# Mutating a minibinder against ribosomal protein bL21

An arginine on one strand of bacterial large ribosomal subunit protein bL21, the target, meets three acidic side chains of a helical, 91-residue minibinder. All structures and binding outcomes here are computed predictions, not experimental measurements.

Target sequence: MYAIIRSGNRQYRAEVGKFLDVERLPNKVDEKIEITDVLLVGNDAGTVIGQPTVEGASVAVTVIDQFRAPKILVFKYRQRTKFRRKRGHRQYYTRIRVDAING

Starting binder sequence: GREYRRFARAIRDFGRAIQAGRRVSRREVRRKRRRFLRLLQSFDGSIEDYEAMFGGFADEEDRRQFRRLFREARSDDERLAILAIFAAAQQ

Backbone model:
């Protein structure tokens, strides 16, 4: 069983017991969140597609970490850019664990 | 060709239908879904063709998420839904 959720204008595949690194959320580590922006729920029996969301569906998650993008994937691009406001900062992410998919 | 344009219209049409919510009946959505699924199963295209049908991605992260979700899909129903979700987001 899995779901496709929307968080911060991005879409993620949620599966129970797995982790997701989503765009920063204001929640604290260990805080539990219920995500109701569920676009699709899938299981062995079939797929329910939201219109635009799946009514009554939710994904329960726990915040595991709040962090910035790791530097291990950063090449030394010394590019002078005028768009640093949008792209020049290191991205902040929230790591969440998927605890349950209710639907 | 003609098949490409027909498929591109079906993606956008279904994407609009799911975004319309209650303004579109469940029966009509099911009919559009069946038509789209049939076209998806017969369309011999690449992931780049699907991306072009949305008009591409301005944000590289959105493109990576689309490709990841589409590649991880386990059924044509799931692929159909992913295409519709991302098509609606580009509208």
């Amino acid at each position: 069983m899995y779901a496709i959720i929307r968080s911060g204008n991005r879409q993620y595949r949620a599966e129970v017991g797995k982790f997701l690194d989503v765009e920063r959320l204001p929640n604290k580590v260990d805080e539990k969140i219920e995500i109701t922006d569920v676009l699709l729920v899938g299981n062995d029996a079939g797929t329910v597609i939201g219109q635009p969301t799946v009514e009554g569906a939710s994904v329960a998650v726990t915040v595991i970490d709040q962090f910035r993008a790791p530097k291990i994937l950063v090449f030394k691009y010394r590019q002078r850019t005028k768009f640093r406001r949008k792209r020049g900062h290191r991205q902040y992410y929230t790591r969440i664990r998927v605890d349950a998919i209710n639907g | 060709g003609r098949e490409y344009r027909r498929f591109a219209r079906a993606i956008r049409d279904f994407g609009r239908a799911i975004q319309a919510g209650r303004r579109v009946s469940r029966r009509e959505v099911r009919r559009k879904r069946r038509r789209f699924l049939r076209l998806l199963q017969s369309f011999d295209g690449s992931i780049e063709d699907y991306e072009a049908m949305f008009g591409g991605f301005a944000d590289e992260e959105d493109r990576r998420q689309f490709r990841r979700l589409f590649r991880e899909a386990r059924s044509d129903d799931e692929r159909l839904a992913i295409l519709a979700i991302f098509a609606a987001a580009q509208q």

That arginine, target R10, forms salt bridges with binder D59 and D62 and lies against binder E61. Target Y2 and R13 make a second polar site, while target I4, L39, L40 and I49 offer nonpolar surface. Each computational trial mutates the best design so far, called the parent, and is compared with it. All mutations are in the binder.

## 1. I18L, G56L and E72A

Together, I18L, G56L and E72A rank worse than the parent. In helix 1, I18 rests against target I49 and Q51; leucine keeps only I49, and binder F14 also loses its contact with that residue. In helix 4, A72 lies against target R13, which the glutamate only grazes, while loop position 56 has no lasting target contact before or after. The loss cannot be assigned to any one mutation.

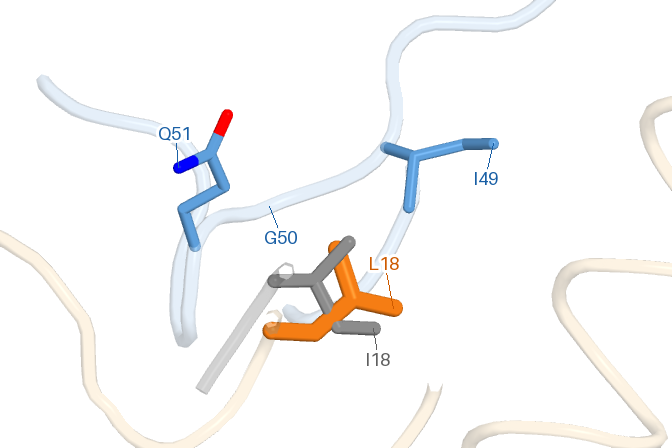
I18L beside target I49, G50 and Q51, with the old side chain in gray, the new one in orange and target residues in blue. Here and below, any dashes link polar atoms that lie close in one sampled model; the text counts only contacts that most of the models share.

## 2. L69R, I82V and A89Q

The combination of L69R, I82V and A89Q gives a large predicted loss. In the parent, L69 of helix 4 lies across target Q11 and R13. In helix 5, I82 meets target I4, and A89 has no stable partner on the target. The variant cannot be placed reliably, so its contacts are unknown. A positive charge beside target R13 and a shorter side chain against target I4 are both plausible costs.

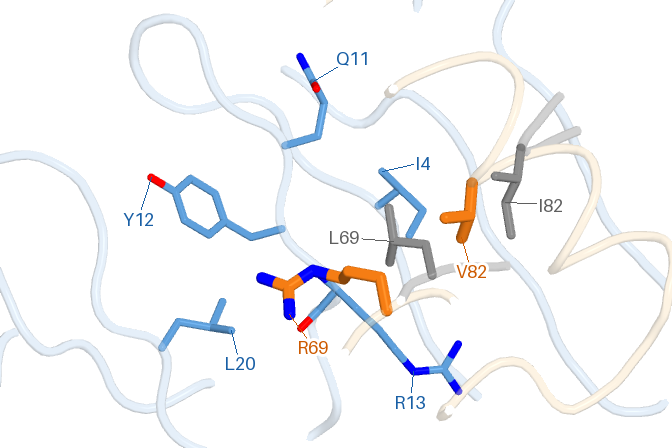
L69R and I82V, shown with target I4, Q11, Y12, R13 and L20.

## 3. I18L

With I18L alone, predicted affinity is essentially unchanged, and the parent is kept. Leucine again holds target I49 and gives up target Q51, suggesting that either nonpolar isomer serves here. The loss in trial 1 therefore probably involves G56L, E72A or their interplay with I18L.

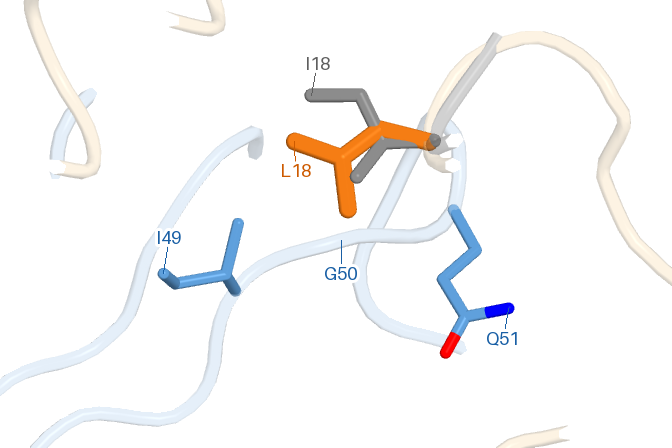
I18L next to target I49, G50 and Q51.

## 4. E78Q

E78Q is strongly disfavored by the calculation. The parent's glutamate, in helix 5, lies against target Y2, hydrogen-bonds to it and forms a salt bridge with target R13. Glutamine is similar in size and can still make hydrogen bonds, but it is neutral, and no dependable binding mode emerges. The negative charge facing target R13 appears to be important.

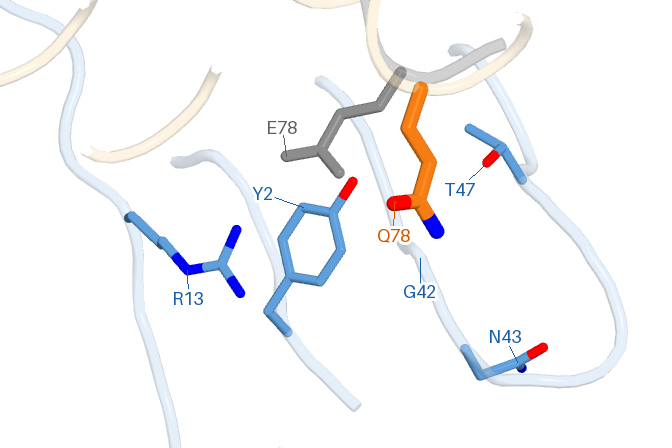
E78Q among target Y2, R13, G42, N43 and T47.

## 5. E61Y

With E61Y, predicted affinity decreases. Like the glutamate, this helix 4 tyrosine contacts target R10, and it also reaches target Y12. Elsewhere, binder I85 picks up target L40, and binder Q65 no longer rests on target R10. The added packing may not repay the removal of a negative charge beside the arginine.

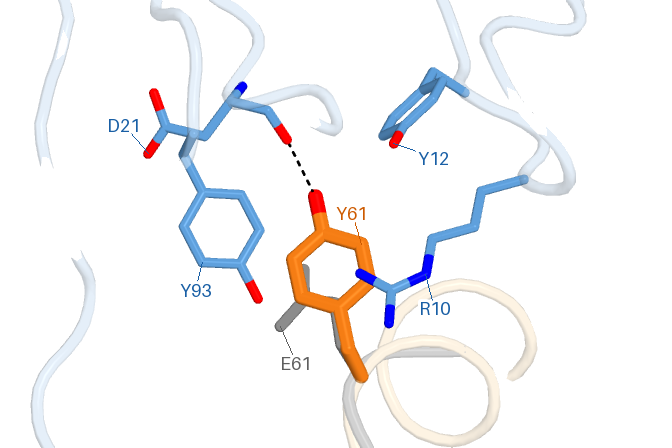
E61Y with target R10, Y12, D21 and Y93, the old binder superimposed on the new pose.

## 6. R22P, S75D and E78V

A variant carrying R22P, S75D and E78V ranks worse. Its position on the target is uncertain, but two of the parent's salt bridges can no longer form: loop residue R22 with target E55, and E78 with target R13. Valine also lacks a polar group for target Y2. S75, in another loop, only brushes target T47 in the parent. The result agrees with trial 4, though any of the three mutations may contribute.

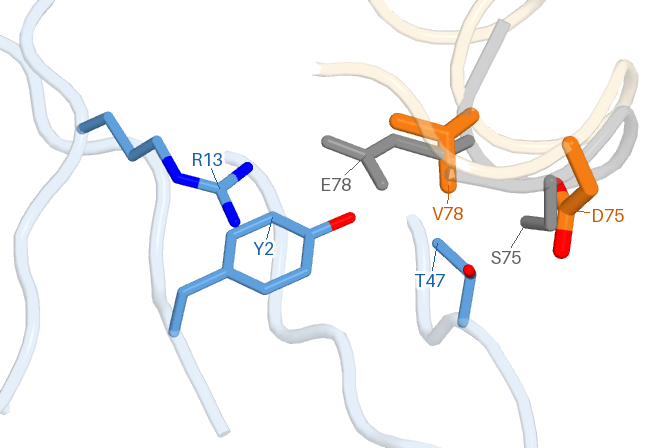
E78V and S75D near target Y2, R13 and T47.

## 7. I18L, K32L and G56R

Combining I18L, K32L and G56R decreases predicted affinity sharply. No convincing complex is found, and the parent's contacts do not explain why: I18L is tolerated alone, and neither K32 in helix 2 nor loop residue G56 consistently touches the target. An effect on the binder's own shape is possible, since glycine permits backbone angles that other residues resist.

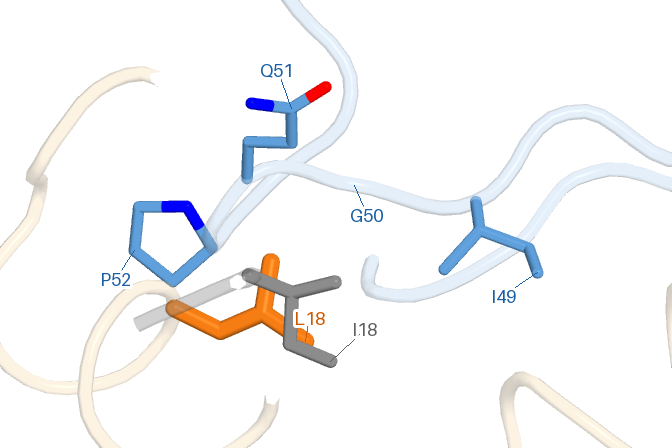
I18L with target I49, G50, Q51 and P52, the variant overlaid on the parent's pose.

## 8. I18L, E72A and A81L

The combination of I18L, E72A and A81L gives a large predicted gain, and all three pass into the new parent. In helix 5, the small A81 touches target L40 and I49, whereas leucine spans target I4, L39 and L40. L18 keeps target I49, and A72, like the glutamate before it, only grazes target R13.

The binder also shifts on the target. Its D77 gains a hydrogen bond to target T47 and a contact with target I49, and its E78 reaches target L40. In exchange, binder F14 and R33 no longer pack against target I49, and binder I85 leaves target L39. Better filling of the nonpolar patch by L81 is a reasonable inference, but A81L is not tested alone, so the gain belongs to the set.

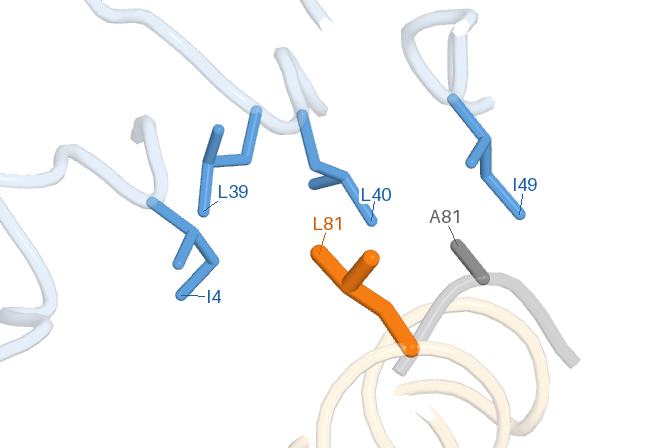
A81L amid target I4, L39, L40 and I49.

## 9. D77N

D77N ranks far worse than the new parent. The helix 5 aspartate hydrogen-bonds to target T47 and sits against both T47 and I49; with asparagine, the binder has no well-defined placement. The two side chains are nearly the same shape, so the difference probably lies in the charge or in the carboxylate's greater strength as a hydrogen-bond acceptor.

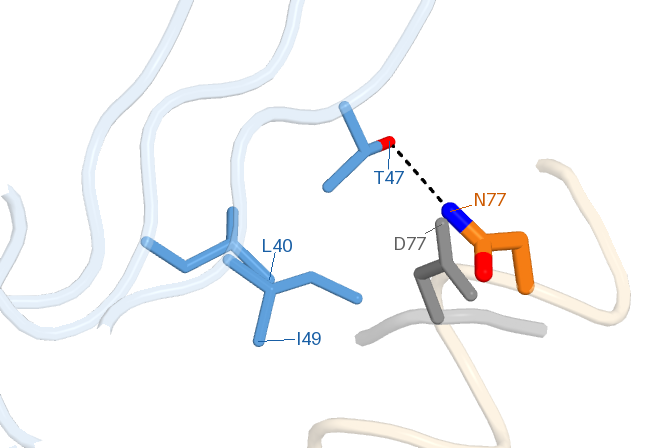
D77N alongside target L40, T47 and I49.

## 10. D62Q

For D62Q, predicted affinity falls sharply. In the parent, this helix 4 aspartate forms a salt bridge with target R10. The longer, neutral glutamine cannot supply that ion pair, and the modelled complex becomes unreliable. As in trial 5, taking an acid away from target R10 appears costly.

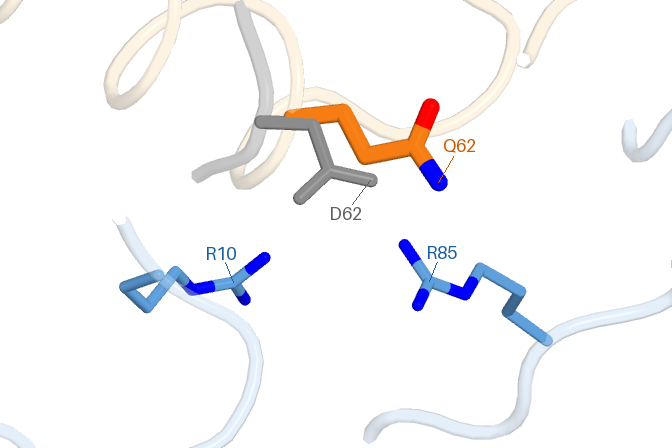
D62Q with target R10 and R85, the variant superimposed on the parent's pose.

## 11. R12L, D49E and G56L

R12L, D49E and G56L together bring a large predicted loss. These binder positions lie in helix 1, helix 3 and a loop, respectively, and none holds a persistent target contact in the parent. The variant's placement is uncertain, and the contacts offer no explanation. All three variants that replace G56 rank worse, but each carries other mutations too.

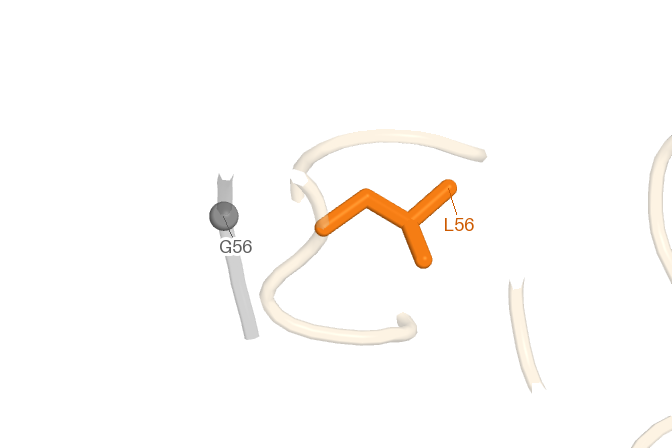
G56L, with the variant overlaid on the parent's pose and no target residue near enough to draw.

## 12. F14Y, E78F and I85Y

With F14Y, E78F and I85Y, predicted affinity decreases steeply. In the parent, F14 of helix 1 skims target I49, I85 of helix 5 meets target Q11, and E78 engages target Y2, R13 and L40. Phenylalanine at 78 can form neither the hydrogen bond nor the salt bridge, and the two tyrosines add bulk and polarity. Either could account for the lack of a trustworthy bound model.

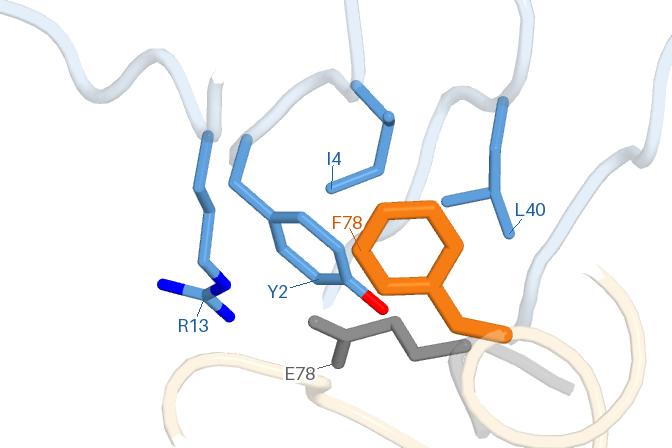
E78F with target Y2, I4, R13 and L40, the variant placed on the parent's pose.

## 13. A88L

A88L is favored by the calculation and is carried forward. Neither alanine nor leucine at this helix 5 position makes a lasting target contact, so the interface does not explain the gain. Leucine might steady the binder's own helical packing.

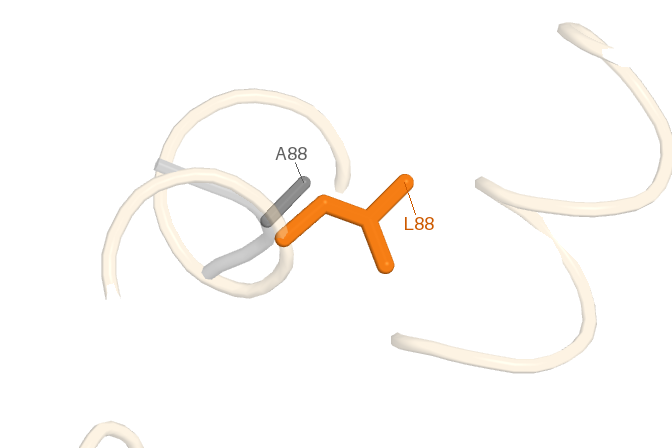
A88L, with no target residue close enough to be shown.

## 14. D77L

D77L produces a large predicted loss. The parent's aspartate still contacts target T47 and I49. Leucine could in principle suit the isoleucine, but its side chain cannot hydrogen-bond to the threonine, and no reliable binding mode is found. Together with D77N, this points to a need for the carboxylate.

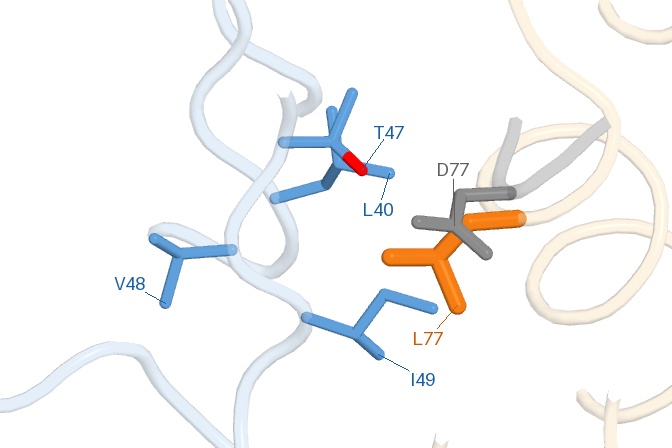
D77L with target L40, T47, V48 and I49, the variant overlaid on the parent's pose.

## 15. A17S, Q65H and L81F

The variant with A17S, Q65H and L81F ranks far worse. In the parent, A17 of helix 1 has no regular target contact, Q65 of helix 4 lies against target R10, and L81 fits among target I4, L39 and L40. The new contacts are unresolved. A rigid phenyl ring may be too large for the nonpolar patch, although histidine at 65 or serine at 17 could also be responsible.

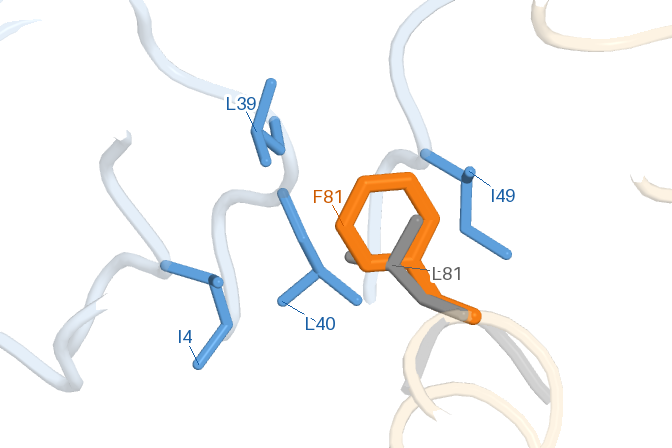
L81F with target I4, L39, L40 and I49, the variant superimposed on the parent's pose.

## 16. R26S, R68H and D77V

Taken together, R26S, R68H and D77V are heavily disfavored by the calculation. In the parent, R26 of helix 2 makes only glancing contact with target Q51, R68 of helix 4 hydrogen-bonds to the backbone of target Q11, and D77 bonds to target T47. The variant cannot be positioned with confidence. Loss of the aspartate fits trials 9 and 14, and the shorter histidine may also fall short of the target backbone.

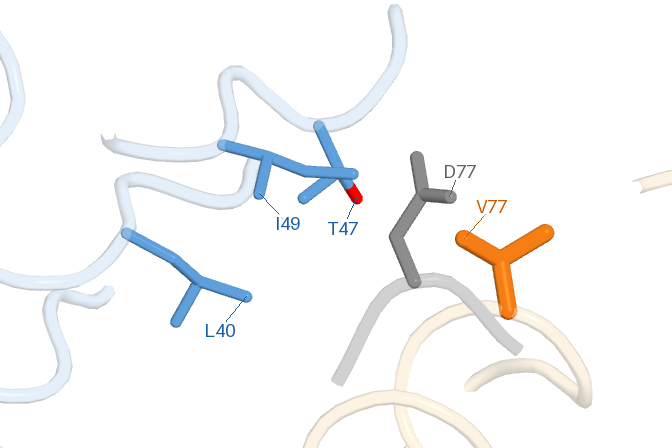
D77V beside target L40, T47 and I49.

## The final design and what the target favors

The best design is that of trial 13, carrying I18L, E72A, A81L and A88L. It ranks far better than the start, and its interface is predicted with confidence.

Final binder sequence: GREYRRFARAIRDFGRALQAGRRVSRREVRRKRRRFLRLLQSFDGSIEDYEAMFGGFADEEDRRQFRRLFRAARSDDERLLILAIFALAQQ

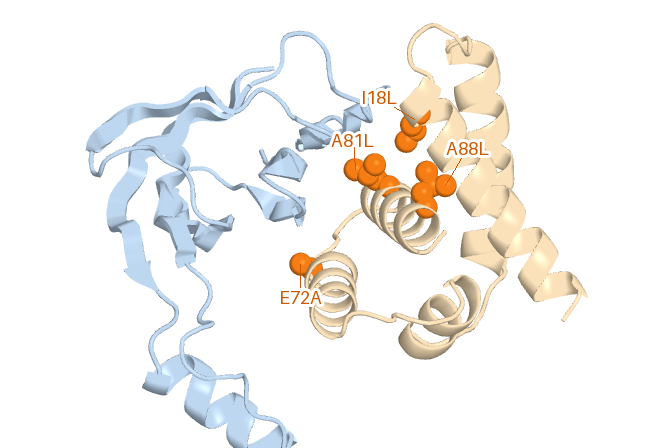
The final complex, with the target in pale blue, the binder in pale orange and side chains that differ from the start as orange spheres.

The predictions favor aliphatic side chains over the target's nonpolar strand residues: leucine at binder position 81 against target I4, L39 and L40, and leucine or isoleucine at binder position 18 against target I49. They also favor leucine at binder position 88, without an evident contact.

Around these, they favor acids. Binder E78 pairs with target Y2 and R13, and binder D77 with target T47. Binder E61 and D62 are both preferred to the neutral replacements tried near target R10, although only E61 makes that salt bridge in the final model. Binder R22 paired with target E55, binder R68 bonded to the backbone of target Q11, and binder L69 against target Q11 and Y12 add further contacts, none tested singly.

The calculations argue most clearly against neutralizing the acids at binder positions 61, 62, 77 and 78, even where a similar amide is the substitute. More tentatively, since these mutations come only in combinations, they disfavor phenylalanine at 81, arginine at 69 and replacement of binder G56.